A bacterial acyl-CoA thioesterase, an enzyme that splits thioesters of coenzyme A, is the target here, and the site chosen on it poses a mixed chemical problem. Its strands offer Leu56, Val57, Phe59, Trp60 and Phe80, mostly greasy and partly aromatic. Beside them, a helix presents Tyr20, Ala24 and Ile27, but also the charged pair Glu28 and Arg31. A binder has to cover the nonpolar surface while coming to terms with the charges at its edge.

Everything said here about structure and binding is computed; none of it has been measured.

Target sequence: MMPRDTNAQGTIFGGVILSYIDQAGAIEARRQGANIMLTVAMDKITFHQPVFVGDLVSFWTETIRIGNTSITVKVVVDVFRGNGSAQKLLVTEAQVVYVNVGEDRKPAPIRRAG

The binder is a minibinder of 87 residues. Its first strand, residues 6 to 10, lies along the target's strands, and its two helices cover Leu56, Phe80 and the nearby loops. Each variant below is compared with the best design so far, the baseline.

Starting binder sequence: DRNSPRLILFFNEALRRRLADPDGFAAKLERIIRDARASRLEIFPNDFDASSSSITDEDRALLRRVAELLRRSLADRGEPFEIEIVQ

Here is the predicted structure of the unmutated complex.
């Protein structure tokens, strides 16, 4: 029986990685002042490397742009292989756009953290 | 400052396996943090599976040991470094 997040080759499904990219980007967006947010776009996802069970997966976030109601976050995904190798391999880069919304679920201005 | 990268790890089974050797894991993280000049490390629970806790008390104790080793080994940088193990 395969682990729920892998295929028969022990590779982590790309959809799982996409969900972590979204979570990492949202963490960064919240730091920048978004509170309740909707993911509205995720661009340019190409997987350059597989991710295997046992890999250490790292997510590097950087805010690219803060608009009135939106935040664009760059997320870079790297792996270190589970065999103990120190070699860092680029898995993918993505840009994710989040829209901050109010209680009525309409776009709302981002209030900067002081 | 704003151009320092932030490192995010999600706690899962792969990370838990690394905690079998917490000193070795801390040394690897230190190398990664120094190479990238990272300003912050956050380790989040895997709440992808909302039906279960992914972090046990034993896992938290091992993560705290890793965090203590990292804080000690990175103290000489002169730059602030923040580490948080999120509930």

### Variant 1: R6T, L9E, L29I

Two edits fall on the first strand and one on the second helix. In the baseline, binder Arg6 makes only slight contact with the target's Phe59, while Leu9 and Leu29 both pack against Leu56. R6T and L9E bring in polar or charged side chains; L29I keeps a nonpolar one.

The variant is predicted to bind worse, and the baseline stays. No reliable pose emerges, so new contacts cannot be read. A likely reason is the negative charge of Glu9 where a leucine had met a leucine, though the three edits are not separated.

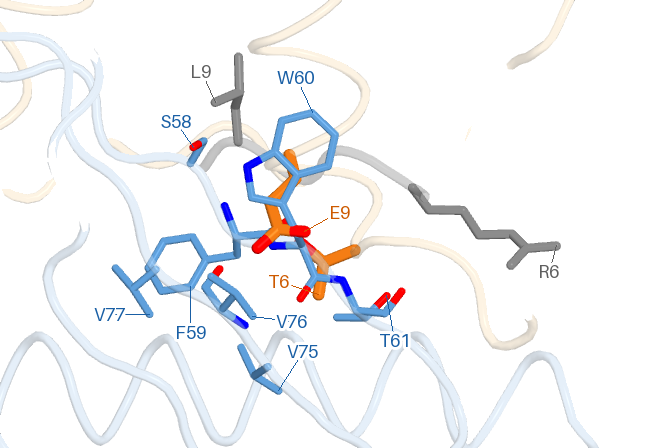
Close-up of R6T and L9E, with the old side chains in gray, the new ones in orange and target residues including Ser58, Phe59, Trp60 and Thr61 in blue; the variant is laid onto the earlier design's pose. Each close-up shows one of several predicted models, with close polar atoms joined by dashes; the text counts only contacts that most of the models share.

### Variant 2: R6M, I8W, F44Y

Arg6 again gives way, this time to methionine. Ile8, which packs on the target's Phe59, becomes the much larger tryptophan, and Phe44, on the second strand and without a steady target contact, gains a hydroxyl as tyrosine.

The calculation sees no real difference, and the baseline is kept. The modelled pose is too uncertain to show what Met6, Trp8 or Tyr44 touches, so the contacts leave this even result unexplained.

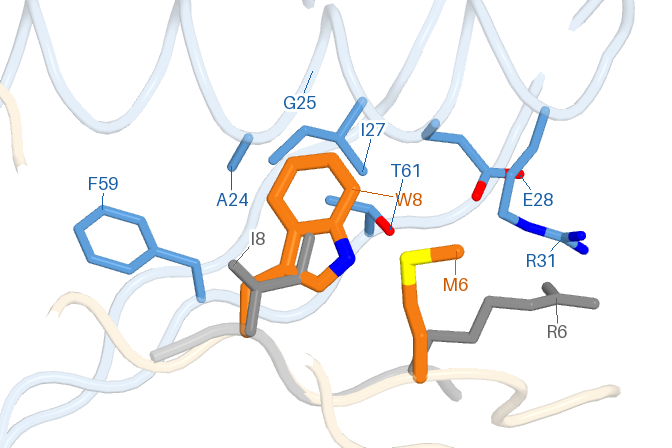
Close-up of R6M and I8W near the target's Ile27, Glu28, Arg31 and Phe59, with the variant laid onto the earlier design's pose.

### Variant 3: R31V, A36V, F44L

The second helix takes two edits. Binder Arg31 sits lightly against the target's Ala86, and Ala36 lightly against Trp60; both become valine. Phe44, still without a steady contact, becomes leucine.

This combination is disfavored by the calculation, so the baseline is unchanged. With no dependable pose and only weak contacts to begin with, nothing here shows which edit does the harm.

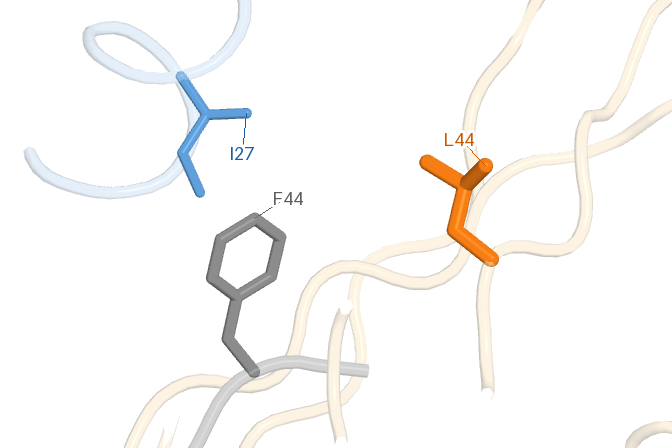
Close-up of F44L beside the target's Ile27, with the variant laid onto the earlier design's pose.

### Variant 4: F10Y, F25Y

Each edit adds one hydroxyl to an aromatic ring. Phe10, at the end of the first strand, packs on the target's Tyr20; Phe25, on the second helix, has no steady target contact.

The variant is predicted to bind worse and is not carried forward. The new tyrosines cannot be placed with confidence. The added polarity may be unwelcome at one position or both, but the contacts do not settle it.

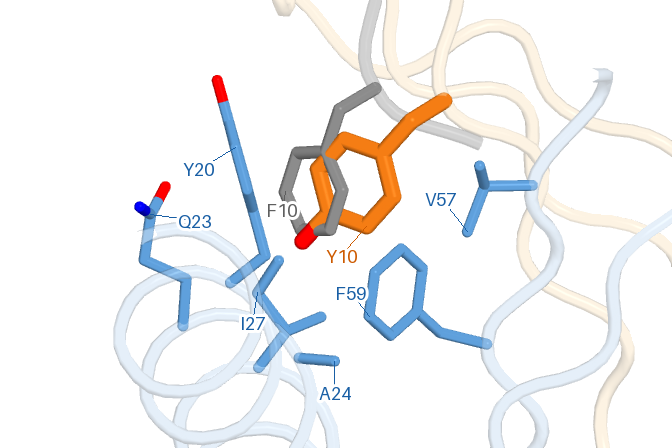
Close-up of F10Y among the target's Tyr20, Ala24, Ile27 and Phe59.

### Variant 5: F10N, K28Q

Phe10 changes more drastically, losing its ring for a small polar amide. Lys28, on the second helix, grazes the target's Phe80, Arg81 and Ser85 and becomes the uncharged glutamine.

The prediction is a near tie, and the baseline remains. Asn10 makes only light contact with Tyr20, Val57 and Phe59, and Gln28 with Phe80, Ser85 and Ala86. The binder also shifts: Leu9 leaves Leu56, while binder Arg6 forms a salt bridge with the target's Glu28. That pairing of opposite charges may offset the lost packing, so the tie does not show that asparagine suits the original pose.

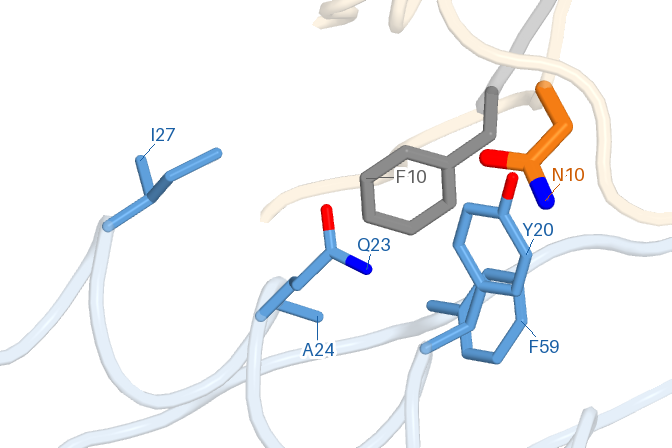
Close-up of F10N near the target's Tyr20, Gln23, Ala24, Ile27 and Phe59.

### Variant 6: L7V, F10Y, I32V

F10Y returns, now with two trimmed side chains. Leu7 packs on the target's Ser58, Phe10 on Tyr20, and Ile32, on the second helix, on both Leu56 and Phe80.

The calculation disfavors the set, and the baseline stands. No trustworthy pose shows where the new residues go. Valine offers less nonpolar surface than leucine or isoleucine, which may contribute, but F10Y is present too and the effects cannot be divided.

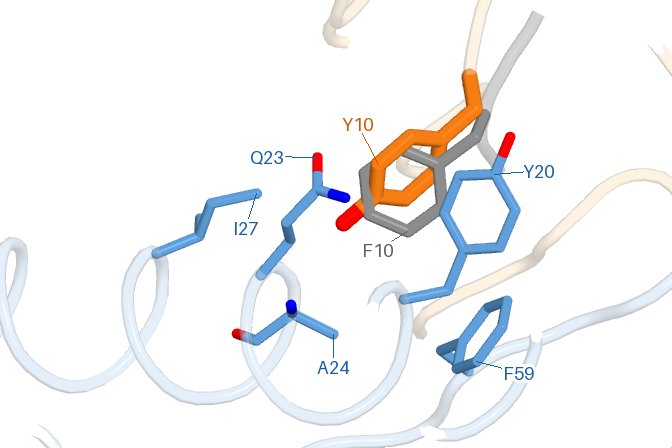
Close-up of F10Y near the target's Tyr20, Gln23, Ala24, Ile27 and Phe59, with the variant laid onto the earlier design's pose.

### Variant 7: I8V, R17N, A36N

Ile8, packed on the target's Phe59, loses one carbon. Arg17, on the first helix, has no steady target contact and becomes asparagine, as does Ala36, which lies lightly against Trp60.

Predicted binding is essentially level, and the edits are not kept. Val8 still packs on Phe59 and pairs backbone to backbone with Val57, while Asn36 packs on Phe80. Valine is nonpolar like isoleucine, which probably explains why the strand contact survives.

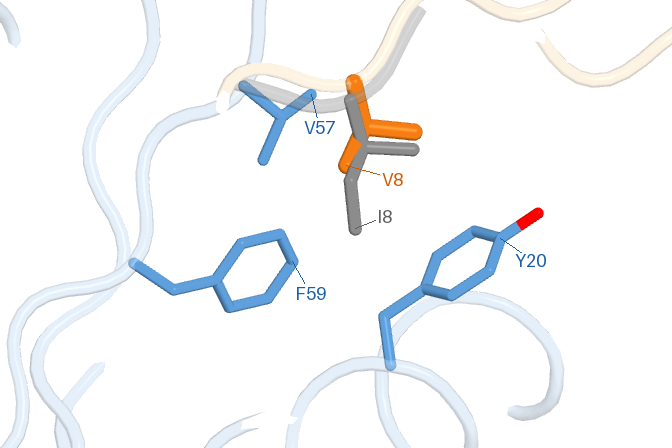
Close-up of I8V near the target's Tyr20, Val57 and Phe59, with the old binder laid onto the new pose.

### Variant 8: L9A, R17Q

Leu9, which packs on the target's Leu56, is cut back to alanine. Arg17, still free of steady target contact, becomes glutamine.

The variant is predicted to bind worse than the baseline, which is retained. The pose is not dependable. Alanine is probably too small to replace leucine's nonpolar contact, and position 9 is the likelier source of the loss because Arg17 had no steady contact to lose.

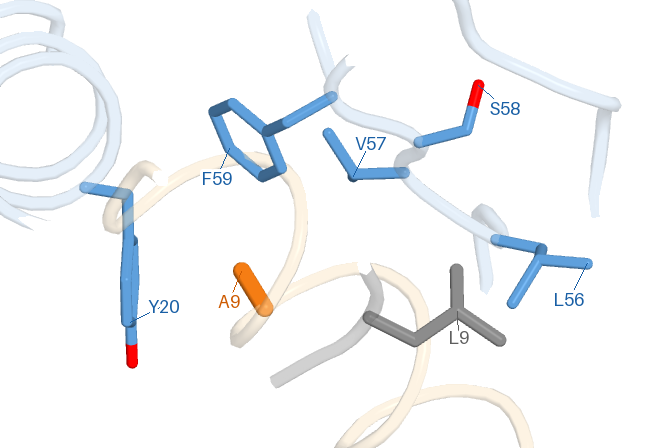
Close-up of L9A near the target's Leu56, Val57, Ser58 and Phe59, with the variant laid onto the earlier design's pose.

### Variant 9: L7M, R18Y, F48W

Three separate regions change. Leu7 packs on the target's Ser58, Arg18 of the first helix on Gly82, and Phe48, in a loop, only grazes Asp5. They become methionine, tyrosine and tryptophan.

The calculation favors this variant, which becomes the new baseline. Met7 reaches both Ser58 and Trp60, Tyr18 packs on Leu56, and Trp48 on Tyr20. The binder shifts, and Arg6 now pairs through its backbone with Thr61. The likely gain is broader nonpolar and aromatic contact, shared among edits that remain unseparated.

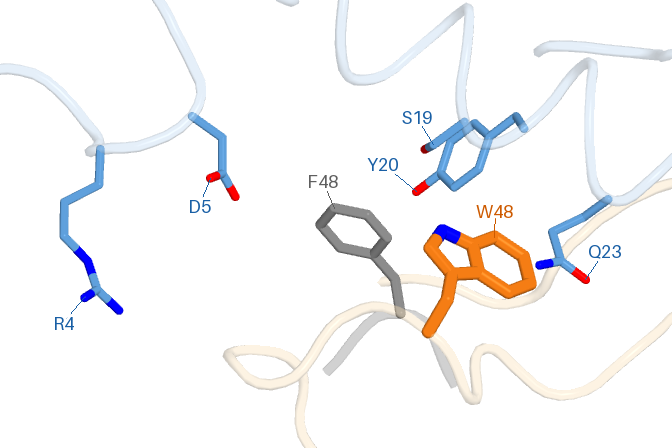
Close-up of F48W near the target's Asp5, Ser19, Tyr20 and Gln23.

### Variant 10: R6H, M7F

In the new baseline, Arg6 packs on the target's Arg31 despite their like charges and pairs with Thr61 through the backbone. Met7 packs on Ser58 and Trp60. The edits install two rings, histidine and phenylalanine.

The pair is predicted to bind worse, leaving the baseline as it was. Yet His6 hydrogen-bonds to Glu28 and Arg31 and keeps its other contacts, and Phe7 still covers Ser58 and Trp60. Elsewhere, Ile8 loses its packing on Ile27, and binder Arg40 comes close to Arg31. The lost nonpolar contact may outweigh the new hydrogen bonds.

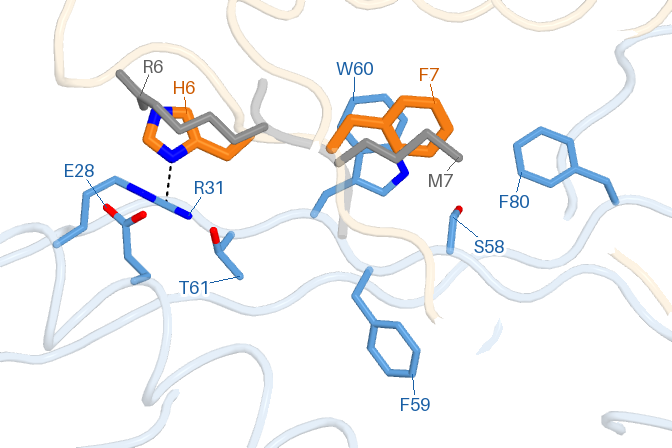
Close-up of R6H and M7F near the target's Glu28, Arg31, Ser58, Trp60 and Thr61.

### Variant 11: N12S, F25D, S51Y

Since the binder shifted, Phe25 packs on the target's Leu56; the edit makes it aspartate. Loop residues Asn12 and Ser51 have no steady target contact and become serine and tyrosine.

The variant is predicted to bind far worse, and the baseline holds. No firm pose remains. A negative charge in place of an aromatic ring against leucine is the most plausible cause, though the loop edits are not ruled out.

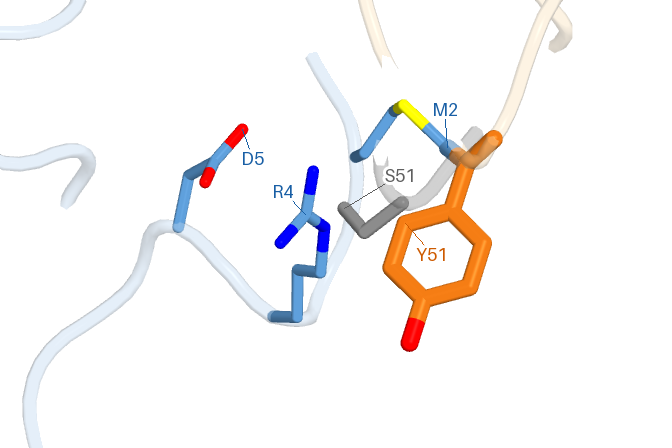
Close-up of S51Y near the target's Met2, Arg4 and Asp5.

### Variant 12: F10R, L15F, A38V

Phe10 now packs on the target's Phe59, Leu15 of the first helix on Leu56, and Ala38, in a loop, on Trp60. The edits put a positive charge at 10 and larger nonpolar side chains at 15 and 38.

The calculation strongly disfavors the result, so nothing is carried forward. The contacts dissolve into an unreliable pose. Arginine's charge is a poor match for the aromatic contact at Phe59, a probable reason that leaves the other two edits untested alone.

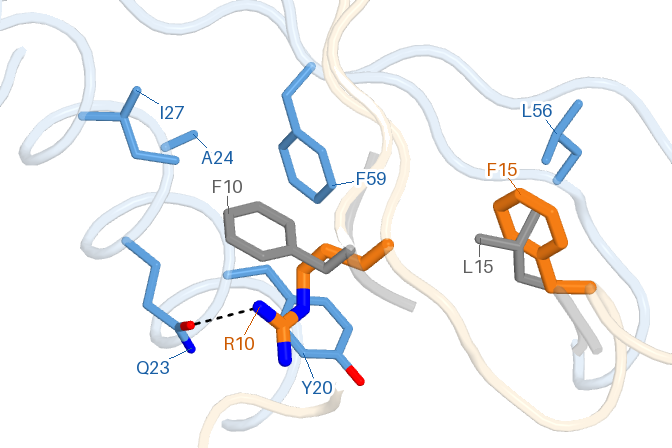
Close-up of F10R and L15F near the target's Tyr20, Ala24, Ile27, Leu56 and Phe59.

### Variant 13: D1S, L9F

Asp1, at the binder's start, has no steady target contact and becomes serine. Leu9, which now packs on the target's Ser58, becomes phenylalanine.

This variant is predicted to bind better and replaces the baseline. Phe9 packs on Leu56, Val57, Ser58 and Phe80, while Ser1 still makes no steady contact. The larger aromatic side chain probably helps by covering more nonpolar surface, even though binder Arg2 now lies near the like-charged Arg31.

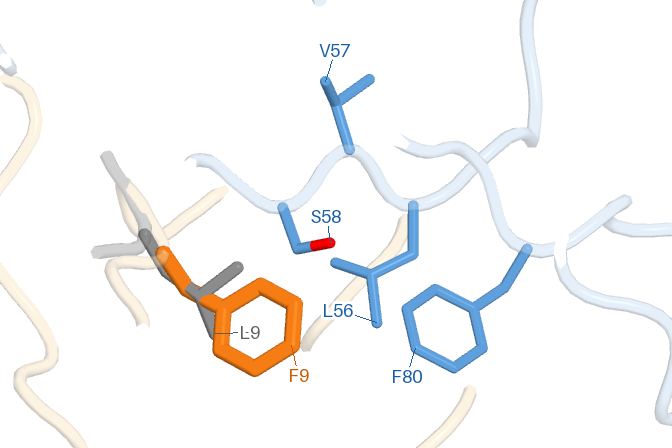
Close-up of L9F near the target's Leu56, Val57, Ser58 and Phe80.

### Variant 14: R6M, I8T, F25W

Arg6 has a salt bridge with the target's Glu28, packs on Arg31 and pairs with Thr61. Ile8 packs on Ala24, Ile27 and Phe59 and pairs with Phe59 through the backbone. Phe25 packs on Leu56. They become methionine, threonine and tryptophan.

Predicted binding falls sharply, and the baseline is kept. Met6 packs on Ile27, Glu28 and Arg31 and keeps the Thr61 pairing. Thr8 retains only its backbone pairing, and Trp25 has no steady target contact. Arg2 also loses hydrogen bonds to Arg31 and Gln32. The missing nonpolar packing at 8 and 25 is a likely reason.

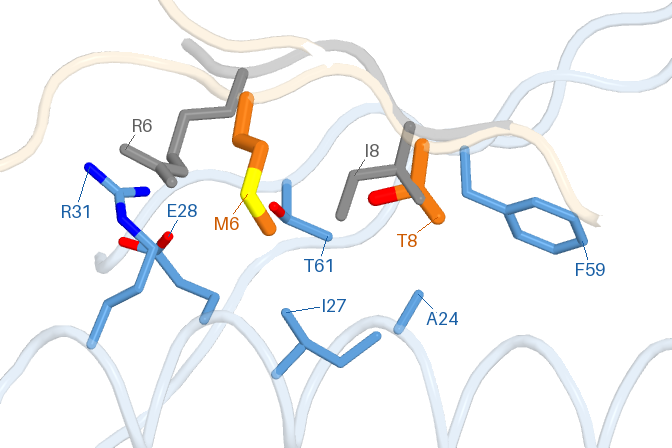
Close-up of R6M and I8T near the target's Ala24, Ile27, Glu28, Arg31, Phe59 and Thr61.

### Variant 15: R6L, E13D, Y18R

Arg6, with the contacts just described, becomes leucine. Glu13, on the first helix, has no steady target contact and is shortened to aspartate. Tyr18 packs on the target's Leu56 and hydrogen-bonds to the backbone of Arg81; the edit restores the arginine of the starting design.

The calculation favors the change, and this is the new baseline. Leu6 gives up the salt bridge but keeps the backbone pairing with Thr61 and adds another backbone hydrogen bond there. Arg18 still packs on Leu56, and Ala36 gains a backbone hydrogen bond to Trp60. Relief of like charge near Arg31 may help, although the other edits share the credit.

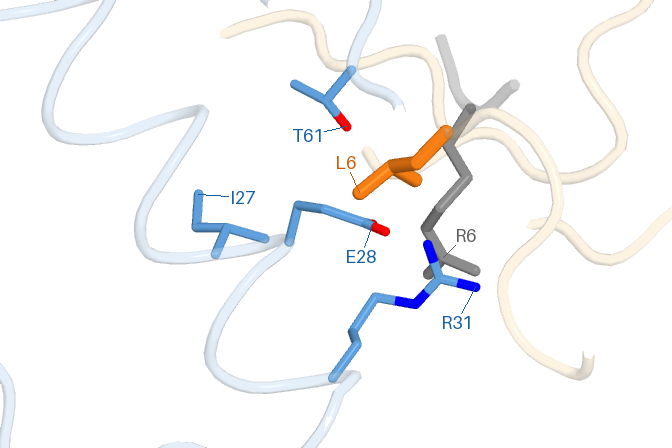
Close-up of R6L near the target's Ile27, Glu28, Arg31 and Thr61.

### Variant 16: A14S, S52V

Ala14, on the first helix, packs on the target's Gly54 and gains a hydroxyl as serine. Ser52, in a loop, has no steady target contact and becomes valine.

The variant is predicted to bind worse and is set aside. Ser14 does hydrogen-bond to the backbones of Gly54 and Asp55, and Phe9 adds packing on Phe80. However, Leu6 and Ala36 each lose a backbone hydrogen bond, and Lys28 leaves Phe80. Those losses may cancel the gains.

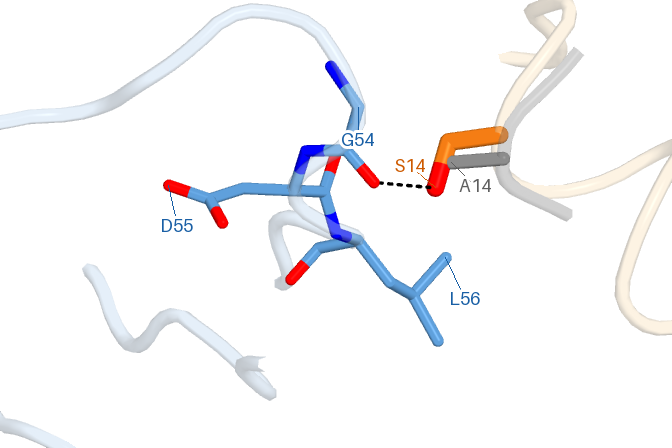
Close-up of A14S near the target's Gly54, Asp55 and Leu56.

### Variant 17: L6W, I32V, F44V

Leu6, bonded to the target's Thr61 through its backbone, becomes tryptophan. Ile32 packs on Phe80 and Phe44 on Ile27; both become valine.

The calculation disfavors this set by a wide margin, and the baseline remains. Trp6 packs on Arg31 but loses one of the backbone hydrogen bonds to Thr61. Val32 and Val44 keep their partners, while Lys28 loses Phe80 and Ala36 its bond to Trp60. Smaller side chains at 32 and 44 may weaken the packing, but the contacts only partly account for so large a drop.

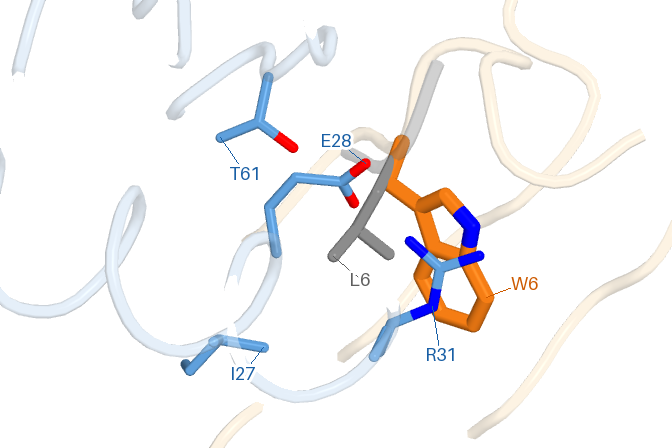
Close-up of L6W near the target's Ile27, Glu28, Arg31 and Thr61.

### The final design

The best design is the variant with R6L, E13D and Y18R, built on the two earlier favored variants. It is predicted to bind far better than the starting design, with a confidently modelled interface.

Final binder sequence: SRNSPLMIFFFNDALRRRLADPDGFAAKLERIIRDARASRLEIFPNDWDASSSSITDEDRALLRRVAELLRRSLADRGEPFEIEIVQ

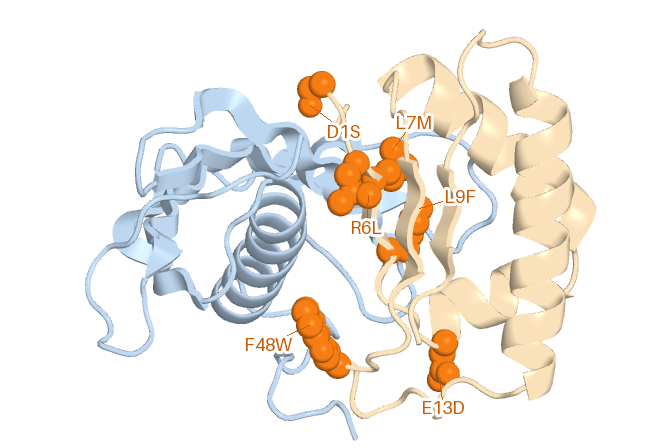
The whole final complex, with the target in pale blue, the binder in pale orange and the side chains that differ from the start as orange spheres.

### What this target wants from a binder

The predictions favor a nonpolar first strand. Position 9 wants a large nonpolar side chain: phenylalanine covers Leu56, Val57 and Ser58, whereas alanine and glutamate appear only in weaker variants. Phenylalanine is the safest choice at 10, against Tyr20, Ile27 and Phe59; tyrosine and arginine fare worse in company, and asparagine merely ties in a shifted pose. Position 8 suits isoleucine, and valine or tryptophan may be tolerated. Methionine at 7 belongs to a favored set.

At position 6, beside Arg31, leucine is the best supported choice, with the backbone pairing to Thr61 preserved. Methionine there gives mixed results.

On the helices, phenylalanine at 25 and leucine at 15 meet Leu56, and isoleucine at 32 meets Phe80. Alanine at 14 fits by Gly54, while 18 accepts tyrosine or arginine. In the loop, tryptophan at 48 pairs well with Tyr20.

What to avoid is charge within the nonpolar contacts, trimming of the large side chains, and trust in a new hydrogen bond that costs contacts elsewhere. Because most edits came in groups, these remain leanings of the predictions, not isolated effects.